Interviewer: At the centre of this site on a bacterial YlxR domain-containing protein is a helical methionine, and our binder is a nanobody.

The target sequence is: MALPNWYRRCIGCGEGRDKRKMLRIVKNKGQAPELDLQQKKPGRGAYVCPNSQCVMLARKKRGLERSFRCSVDDQIYEKLIQQVSAVENRKS

The starting nanobody is: QVQLQESGGGLVQPGGSLRLSCAASGSTFIPDVMGWYRQDPGKGRELVALISDDGETLYAGSVKGRFTISRDNAKNTVYLEMSSLKPEDTAVYYCNALLFAPGSGYERFWGQGTQVTVSS

Folding the sequences together gives this model.
């Protein structure tokens, strides 16, 4: 069984789903990780479910550090929390 | 299995205070994240506050400075101290927990909700 190209696992809860229904963080060599809302930036991607629980879990587990295999500034987790609070509403 | 039981809701006048409690039972493991969401009839669920097992907190902007979330890991219970209550805080408040279960991974649990009504 081959997994589809669009399949990704959440760095918080580990659940797999369509990457287009997740928040993407992109990492390029020599650059800090950044939030990629349009999912169009080149680079290595990490994905998290768009809810506050999964972002908090990813921060606790250092999911971005594990995915990118480098140290990660806490500011990106803070940006993720702010982003999911803005989209976490009636339809989530 | 895991069950969440909310308590502490009720009717209160504007400017009043309430304390919500939510006890988790049916598991020997401490939830990694617990918290509160709220919902008006016919609308979606809105984040209120979250707290991790090591005490890190997150608040919605609309409640920051008025609500305080805390937890007692020994009792497996989360609390929401609500003060300076406004009519717009009227909602059903739901307890939520994110728990790692060996063999199953992370699972979400919801309480059945407790009504908070703020009106004169």
């Amino acid at each position: 069984m081959a997994l589809p190209n669009w399949y990704r696992r959440c760095i918080g809860c580990g659940e797999g789903r369509d990457k287009r229904k997740m928040l993407r963080i992109v990492k390029n060599k020599g650059q800090a990780p950044e939030l990629d809302l349009q999912q169009k930036k080149p680079g290595r991607g990490a994905y998290v479910c768009p809810n506050s629980q999964c972002v908090m879990l990813a921060r606790k587990k250092r999911g971005l550090e594990r995915s990118f295999r480098c140290s990660v500034d806490d500011q990106i987790y803070e940006k993720l929390i702010q982003q999911v609070s803005a989209v976490e509403n009636r339809k989530s | 299995q895991v069950q969440l039981q909310e308590s502490g809701g009720g009717l209160v006048q504007p400017g009043g205070s309430l304390r919500l409690s939510c006890a988790a039972s049916g598991s020997t493991f401490i939830p990694d994240v617990m918290g509160w969401y709220r919902q008006d009839p016919g609308k979606g669920r809105e984040l209120v506050a979250l707290i991790s097992d090591d005490g890190e907190t997150l608040y919605a902007g609309s409640v920051k400075g008025r609500f305080t979330i805390s937890r007692d890991n020994a009792k497996n219970t989360v609390y929401l101290e609500m003060s300076s209550l406004k009519p717009e805080d009227t909602a059903v408040y739901y307890c939520n927990a994110l728990l790692f279960a060996p063999g199953s991974g992370y699972e979400r649990f919801w309480g059945q909700g407790t009504q908070v009504t703020v009106s004169s």

What surrounds that methionine?

Designer: The target's M56 has Q53 and L57 nearby, and the positively charged R59 and K60 follow along the helix. Numbering runs sequentially along each chain, with no antibody scheme. Every structure and outcome here is a computed prediction about the interface, not a measurement.

Interviewer: The first trial is R to N at position 108, in the binder's CDR3. What happens?

Designer: The arginine only grazes the target's N51, Q53 and C54, yet the modelled interface deteriorates. The variant has no reliable placement on the target, which such faint contacts do not explain.

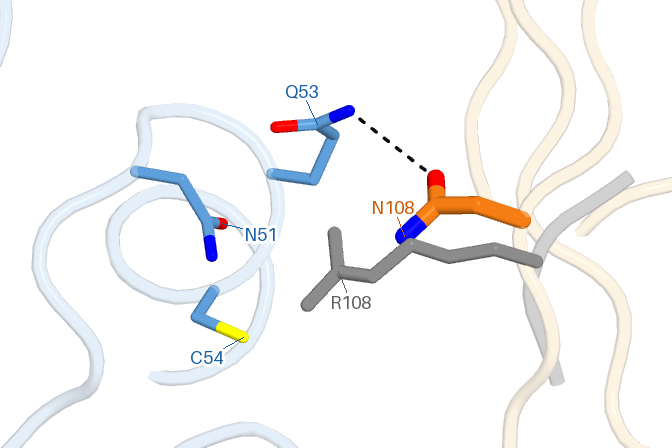
R to N at position 108 beside the target's N51, Q53 and C54, with the old side chain gray, the new one orange and target residues blue. The close-ups each come from a single predicted structure, whose polar contacts are dashed; only those that persist from model to model count as bonds in the text.

Interviewer: What about D to Q at position 53, in CDR2?

Designer: The aspartate forms a salt bridge with the target's K60. With glutamine the modelled interface deteriorates, and the docking becomes uncertain. A neutral amide probably cannot replace that charge pairing.

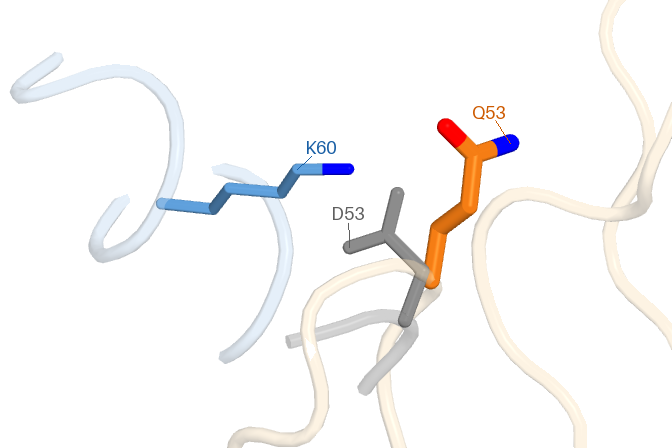
D to Q at position 53, with the target's K60.

Interviewer: And L to W at position 98, in CDR3?

Designer: The leucine rests against the target's Q53 and L57. The modelled interface deteriorates here, leaving no dependable arrangement to inspect. Tryptophan's double ring may be too bulky for the space.

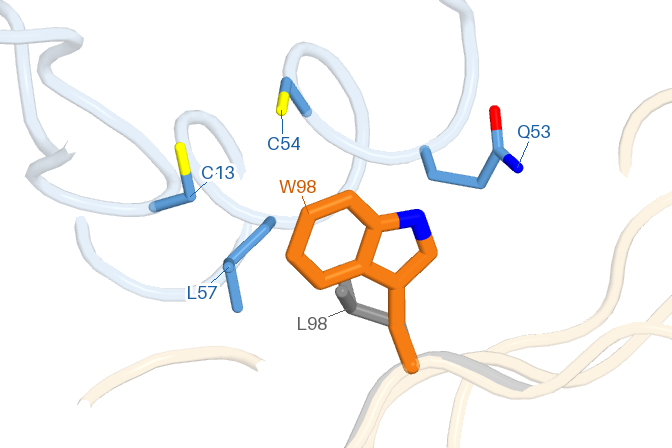
L to W at position 98, overlaid on the parent's pose, with the target's C13, Q53, C54 and L57.

Interviewer: Suppose CDR2 takes both L to F at position 50 and E to R at position 56.

Designer: The leucine touches the target's S52, Q53 and M56, while the glutamate pairs with its R59. Together the substitutions make the modelled interface deteriorate, and no convincing pose emerges. Crowding by the ring or repulsion between arginines could be responsible.

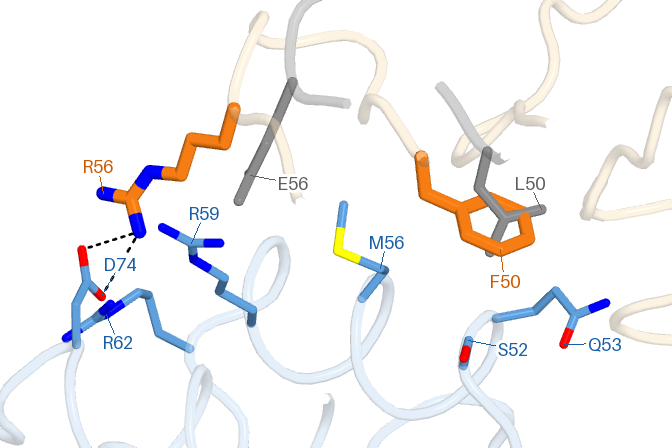
L to F at position 50 and E to R at position 56, near the target's S52, Q53, M56, R59 and R62.

Interviewer: How does R to Q at position 108 fare?

Designer: It replaces the arginine that brushes the target's N51, Q53 and C54. As with asparagine, the modelled interface deteriorates and placement is unreliable, for no evident reason. The starting nanobody remains the parent sequence.

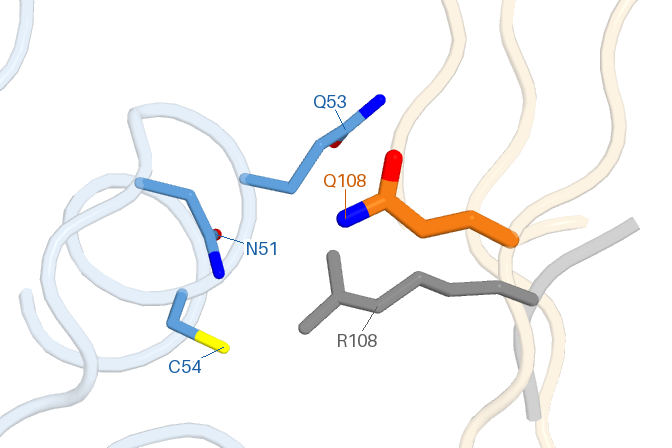
R to Q at position 108, with the target's N51, Q53 and C54.

Interviewer: What does L to Y at position 58 do?

Designer: This CDR2 leucine lies against the target's M56 and I81. The modelled interface improves, so the tyrosine enters the parent sequence. It meets the target's I81 and Q82, and the binder's Y37 gains a hydrogen bond to the target's S52. A ring with a polar tip seems suited to this partly greasy, partly polar helix.

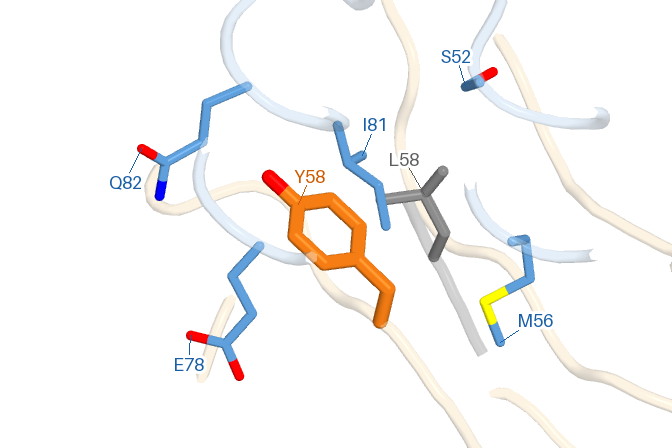
L to Y at position 58, with the target's S52, M56, E78, I81 and Q82.

Interviewer: Then comes E to I at position 56.

Designer: In this parent the glutamate makes salt bridges with the target's R59 and R62. Without it, the modelled interface improves greatly, and the substitution is carried forward. Isoleucine nestles against the target's M56 and R59, while the binder's V33 reaches L57 and its Y58 reaches E78. Exposed salt bridges often contribute little, so covering methionine and arginine's hydrocarbon stem is plausibly worth more.

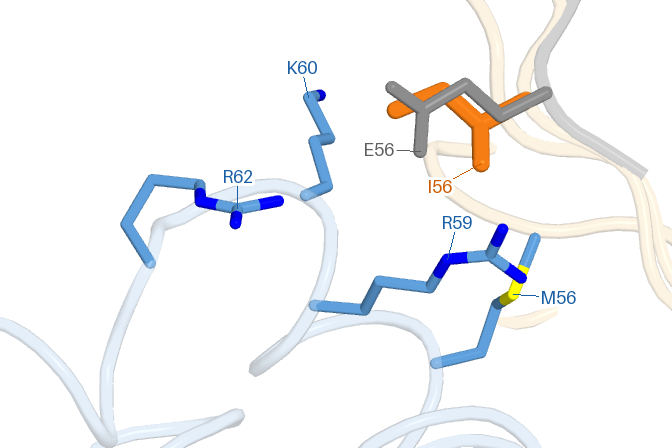
E to I at position 56, with the target's M56, R59, K60 and R62.

Interviewer: What of F to V at position 100, in CDR3?

Designer: The phenylalanine has no consistent partner, and the modelled interface is essentially unchanged. Valine just skims the target's C13 and L57. Elsewhere the binder's D32 loses its salt bridge to K60 while Y106 gains a hydrogen bond to N51, so the shifts may cancel. The parent keeps phenylalanine.

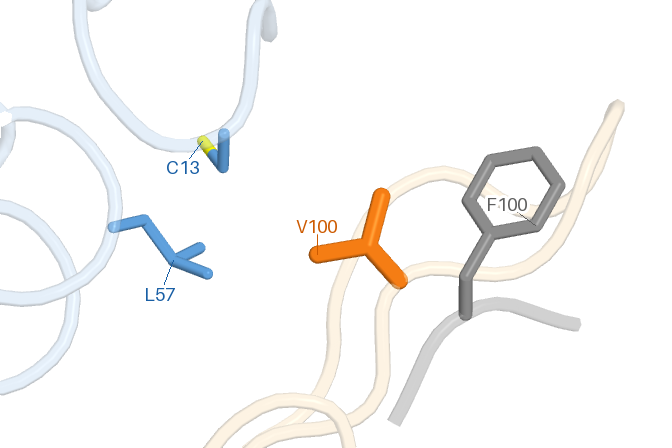
F to V at position 100, with the target's C13 and L57.

Interviewer: And Y to P at position 106?

Designer: That CDR3 tyrosine covers the target's C13 and L57 and hydrogen-bonds to its K61. The modelled interface deteriorates sharply. Proline touches C13 and E15 but loses L57 and K61. It probably lacks the reach, and may also constrain the loop.

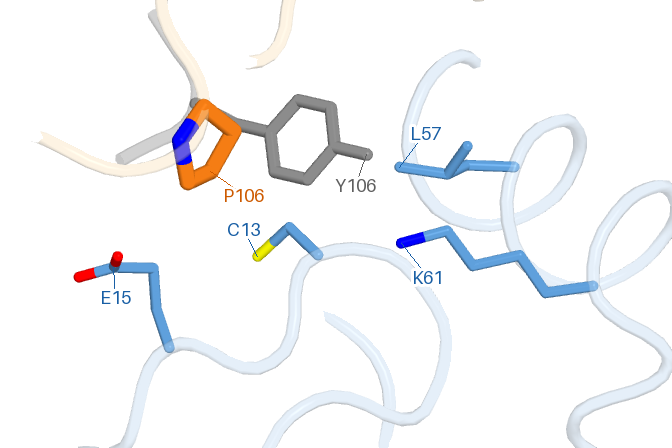
Y to P at position 106, with the target's C13, E15, L57 and K61.

Interviewer: What happens with Y to R at position 58?

Designer: The tyrosine spans the target's E78, I81 and Q82, and replacing it makes the modelled interface deteriorate badly. Arginine retains I81 and hydrogen-bonds to S85, but gives up the other two, and the binder's Y37 loses its hold on Q53. A flexible charged chain seems a poor substitute for a broad ring.

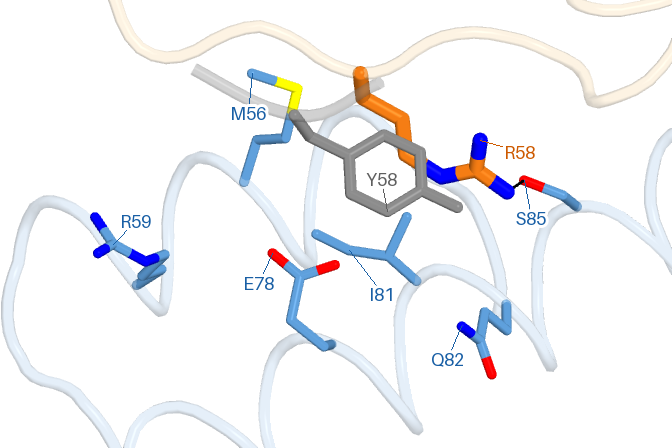
Y to R at position 58, with the target's E78, I81, Q82 and S85.

Interviewer: Take L to R at position 50 together with S to R at position 52.

Designer: The binder's leucine sits on the target's S52 and M56, and the binder's serine just reaches M56. The modelled interface deteriorates severely, with no trustworthy docking. Two long positive side chains likely suit neither the methionine nor nearby R59 and K60, though their effects cannot be separated.

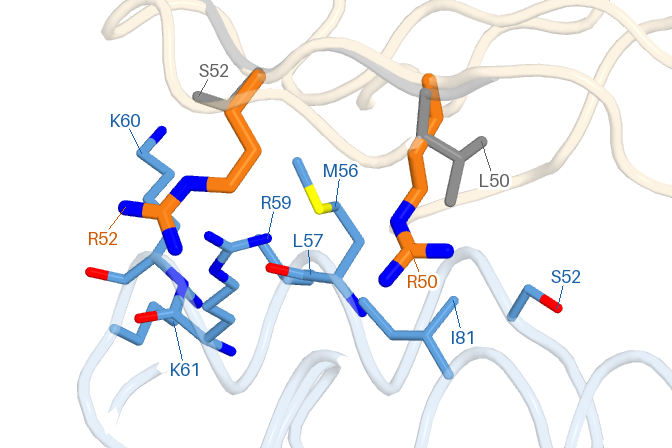
L to R at position 50 and S to R at position 52, overlaid on the parent's pose, near the target's S52, M56, R59 and K60.

Interviewer: How about L to V at position 98?

Designer: Leucine bridges the target's Q53 and L57. With valine, the modelled interface deteriorates. Only the Q53 contact survives, and the binder's R108 slips off N51 and Q53. Valine appears too short to fill the space.

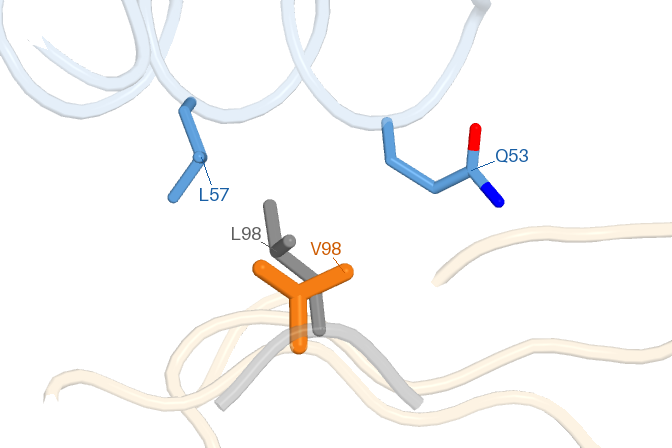
L to V at position 98, with the target's Q53 and L57.

Interviewer: Now Y to L at position 58, combined with L to F at position 98.

Designer: The tyrosine contacts the target's E78, I81 and Q82, and the leucine its Q53 and L57. The modelled interface deteriorates markedly. The new F98 adds the target's C54, but the restored L58 trades E78 and Q82 for M56 and R59. Since leucine has already fared worse than tyrosine there, I suspect the reversal, although this pair cannot prove it.

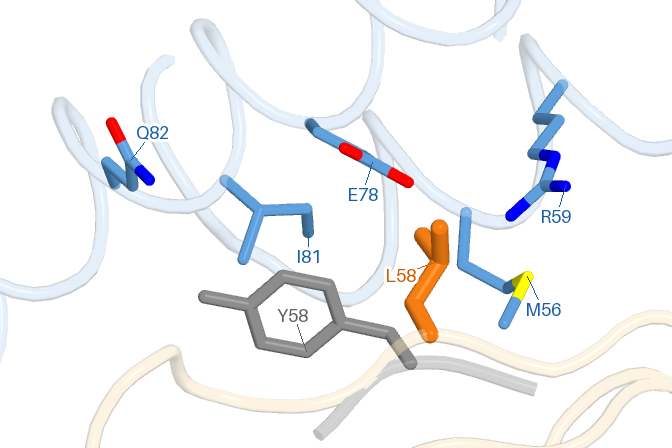
Y to L at position 58, with the target's M56, R59, E78, I81 and Q82.

Interviewer: What if L to F at position 98 comes with S to T at position 52?

Designer: The leucine again touches the target's Q53 and L57, and the serine hardly meets its M56. This time the modelled interface improves, and both substitutions join the parent sequence. Threonine presses against the target's M56 and K60, while phenylalanine covers Q53, C54 and L57. Each may fill a small gap, but neither can be credited alone.

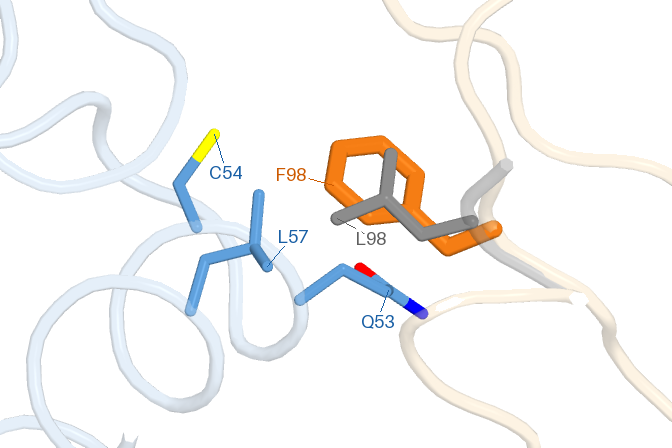
L to F at position 98, with the target's Q53, C54 and L57.

Interviewer: Consider L to Q at position 99 plus R to N at position 108.

Designer: The leucine has no lasting target contact, while the arginine now leans on the target's Q53 and forms a salt bridge with its E88. The modelled interface holds steady. Glutamine finds no partner either, and asparagine keeps Q53 without the bridge. Neither position seems to bear much load in this parent, which stays as it is.

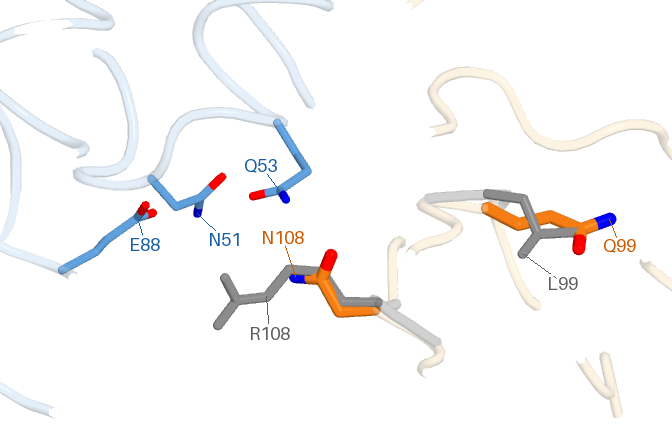
L to Q at position 99 and R to N at position 108, with the target's N51, Q53 and E88.

Interviewer: Does T to D at position 28, in CDR1, matter?

Designer: The threonine makes no regular contact with the target, and the modelled interface stays about the same. Aspartate is likewise unengaged, presumably too distant for its charge to count. It is not adopted.

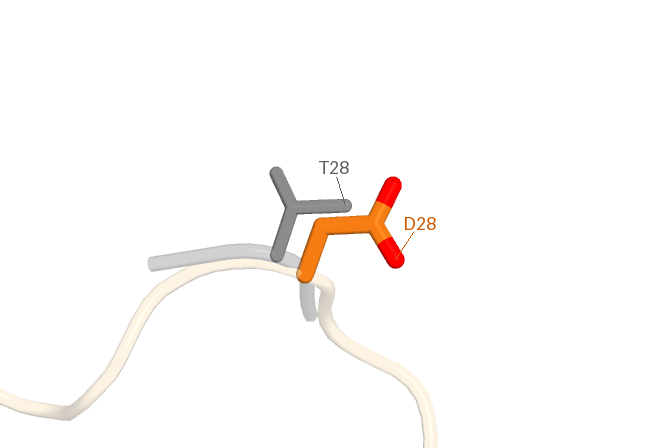
T to D at position 28, with no target residue close enough to draw.

Interviewer: And T to P at position 57 alongside F to W at position 98?

Designer: The threonine's backbone hydrogen-bonds to the target's R59, and the phenylalanine lies over its Q53, C54 and L57. The modelled interface deteriorates steeply. Proline loses that bond and only brushes M56 and R59, while tryptophan loses C54. An altered CDR2 backbone, an oversized ring or both could explain it.

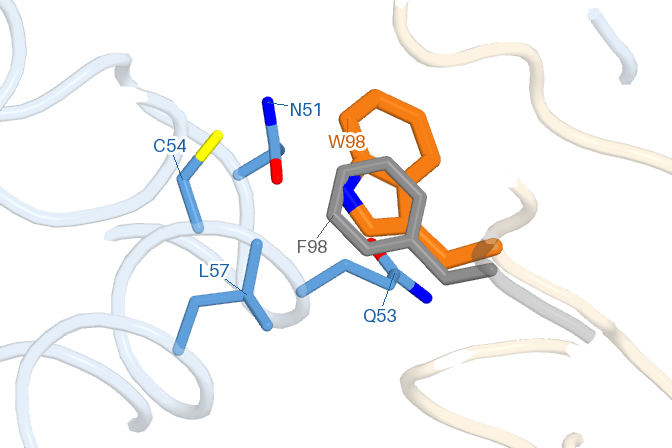
F to W at position 98, with the target's N51, Q53, C54 and L57.

Interviewer: What about N to Q at position 96 with Y to S at position 106?

Designer: The asparagine hydrogen-bonds to the target's Q53. The tyrosine rests on its C13 and L57, with a backbone hydrogen bond to E15. For this pair the modelled interface deteriorates. Glutamine preserves the Q53 bond, but serine has no stable contact. Losing the ring is the likelier cause, as the proline trial also suggests, though the glutamine may contribute.

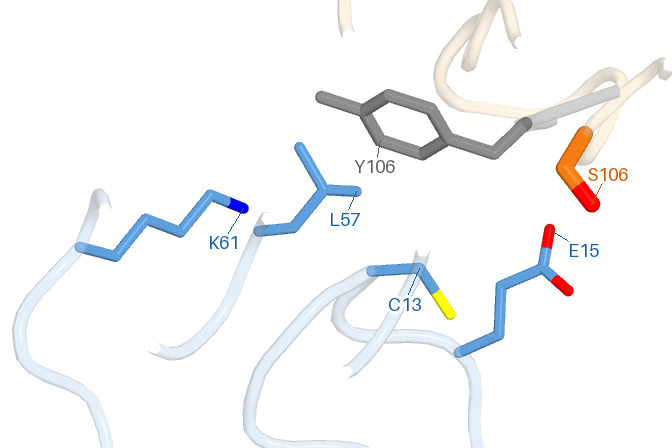
Y to S at position 106, with the target's C13, E15, L57 and K61.

Interviewer: And R to N at position 108 by itself, in this parent sequence?

Designer: The arginine touches the target's Q53 and pairs with its E88. The modelled interface shows no real change, so arginine stays. Asparagine keeps Q53, and the salt bridge looks dispensable. The same substitution hurts the starting nanobody, so perhaps better packing elsewhere now makes the pose more tolerant.

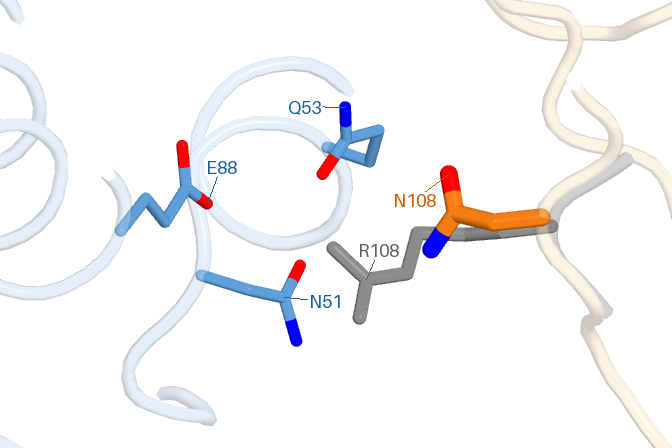
R to N at position 108, with the target's N51, Q53 and E88.

Interviewer: Which design comes out best overall?

Designer: The one carrying S to T at position 52, E to I at position 56, L to Y at position 58 and L to F at position 98. Its modelled interface improves greatly over the start and is confidently predicted.

Its sequence is: QVQLQESGGGLVQPGGSLRLSCAASGSTFIPDVMGWYRQDPGKGRELVALITDDGITYYAGSVKGRFTISRDNAKNTVYLEMSSLKPEDTAVYYCNAFLFAPGSGYERFWGQGTQVTVSS

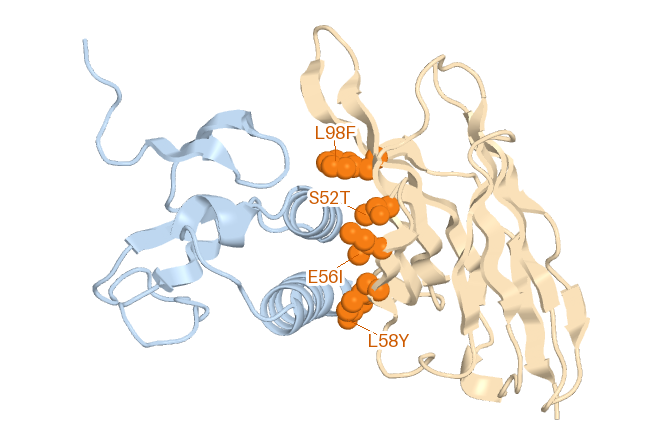
The whole final complex, with the target pale blue, the binder pale orange and side chains that differ from the start as orange spheres.

Interviewer: So what does this target want from a binder?

Designer: The predictions favor close, largely nonpolar packing around the target's M56 and L57. On the binder, that means isoleucine at 56 against the target's R59 and K60, and tyrosine at 58 reaching E78, I81 and Q82. Leucine at 50 and threonine at 52 cover M56, with the threonine supported only alongside phenylalanine at 98. Position 98 seems to need a medium-to-large hydrophobic side chain, and 106 a ring over the target's C13 and L57.

Polar contacts frame this core. The binder's D32 and D53 pair with the target's K60, and its Y37 and N96 hydrogen-bond to the target's Q53. Positions 28, 99 and 100 appear tolerant, as does 108 in the improved design.

The predictions argue against valine or tryptophan at 98, proline at 106 and removing the charge at 53, and, less certainly, proline at 57. They also disfavor adding arginine to CDR2, which faces the target's M56 and its positively charged neighbours.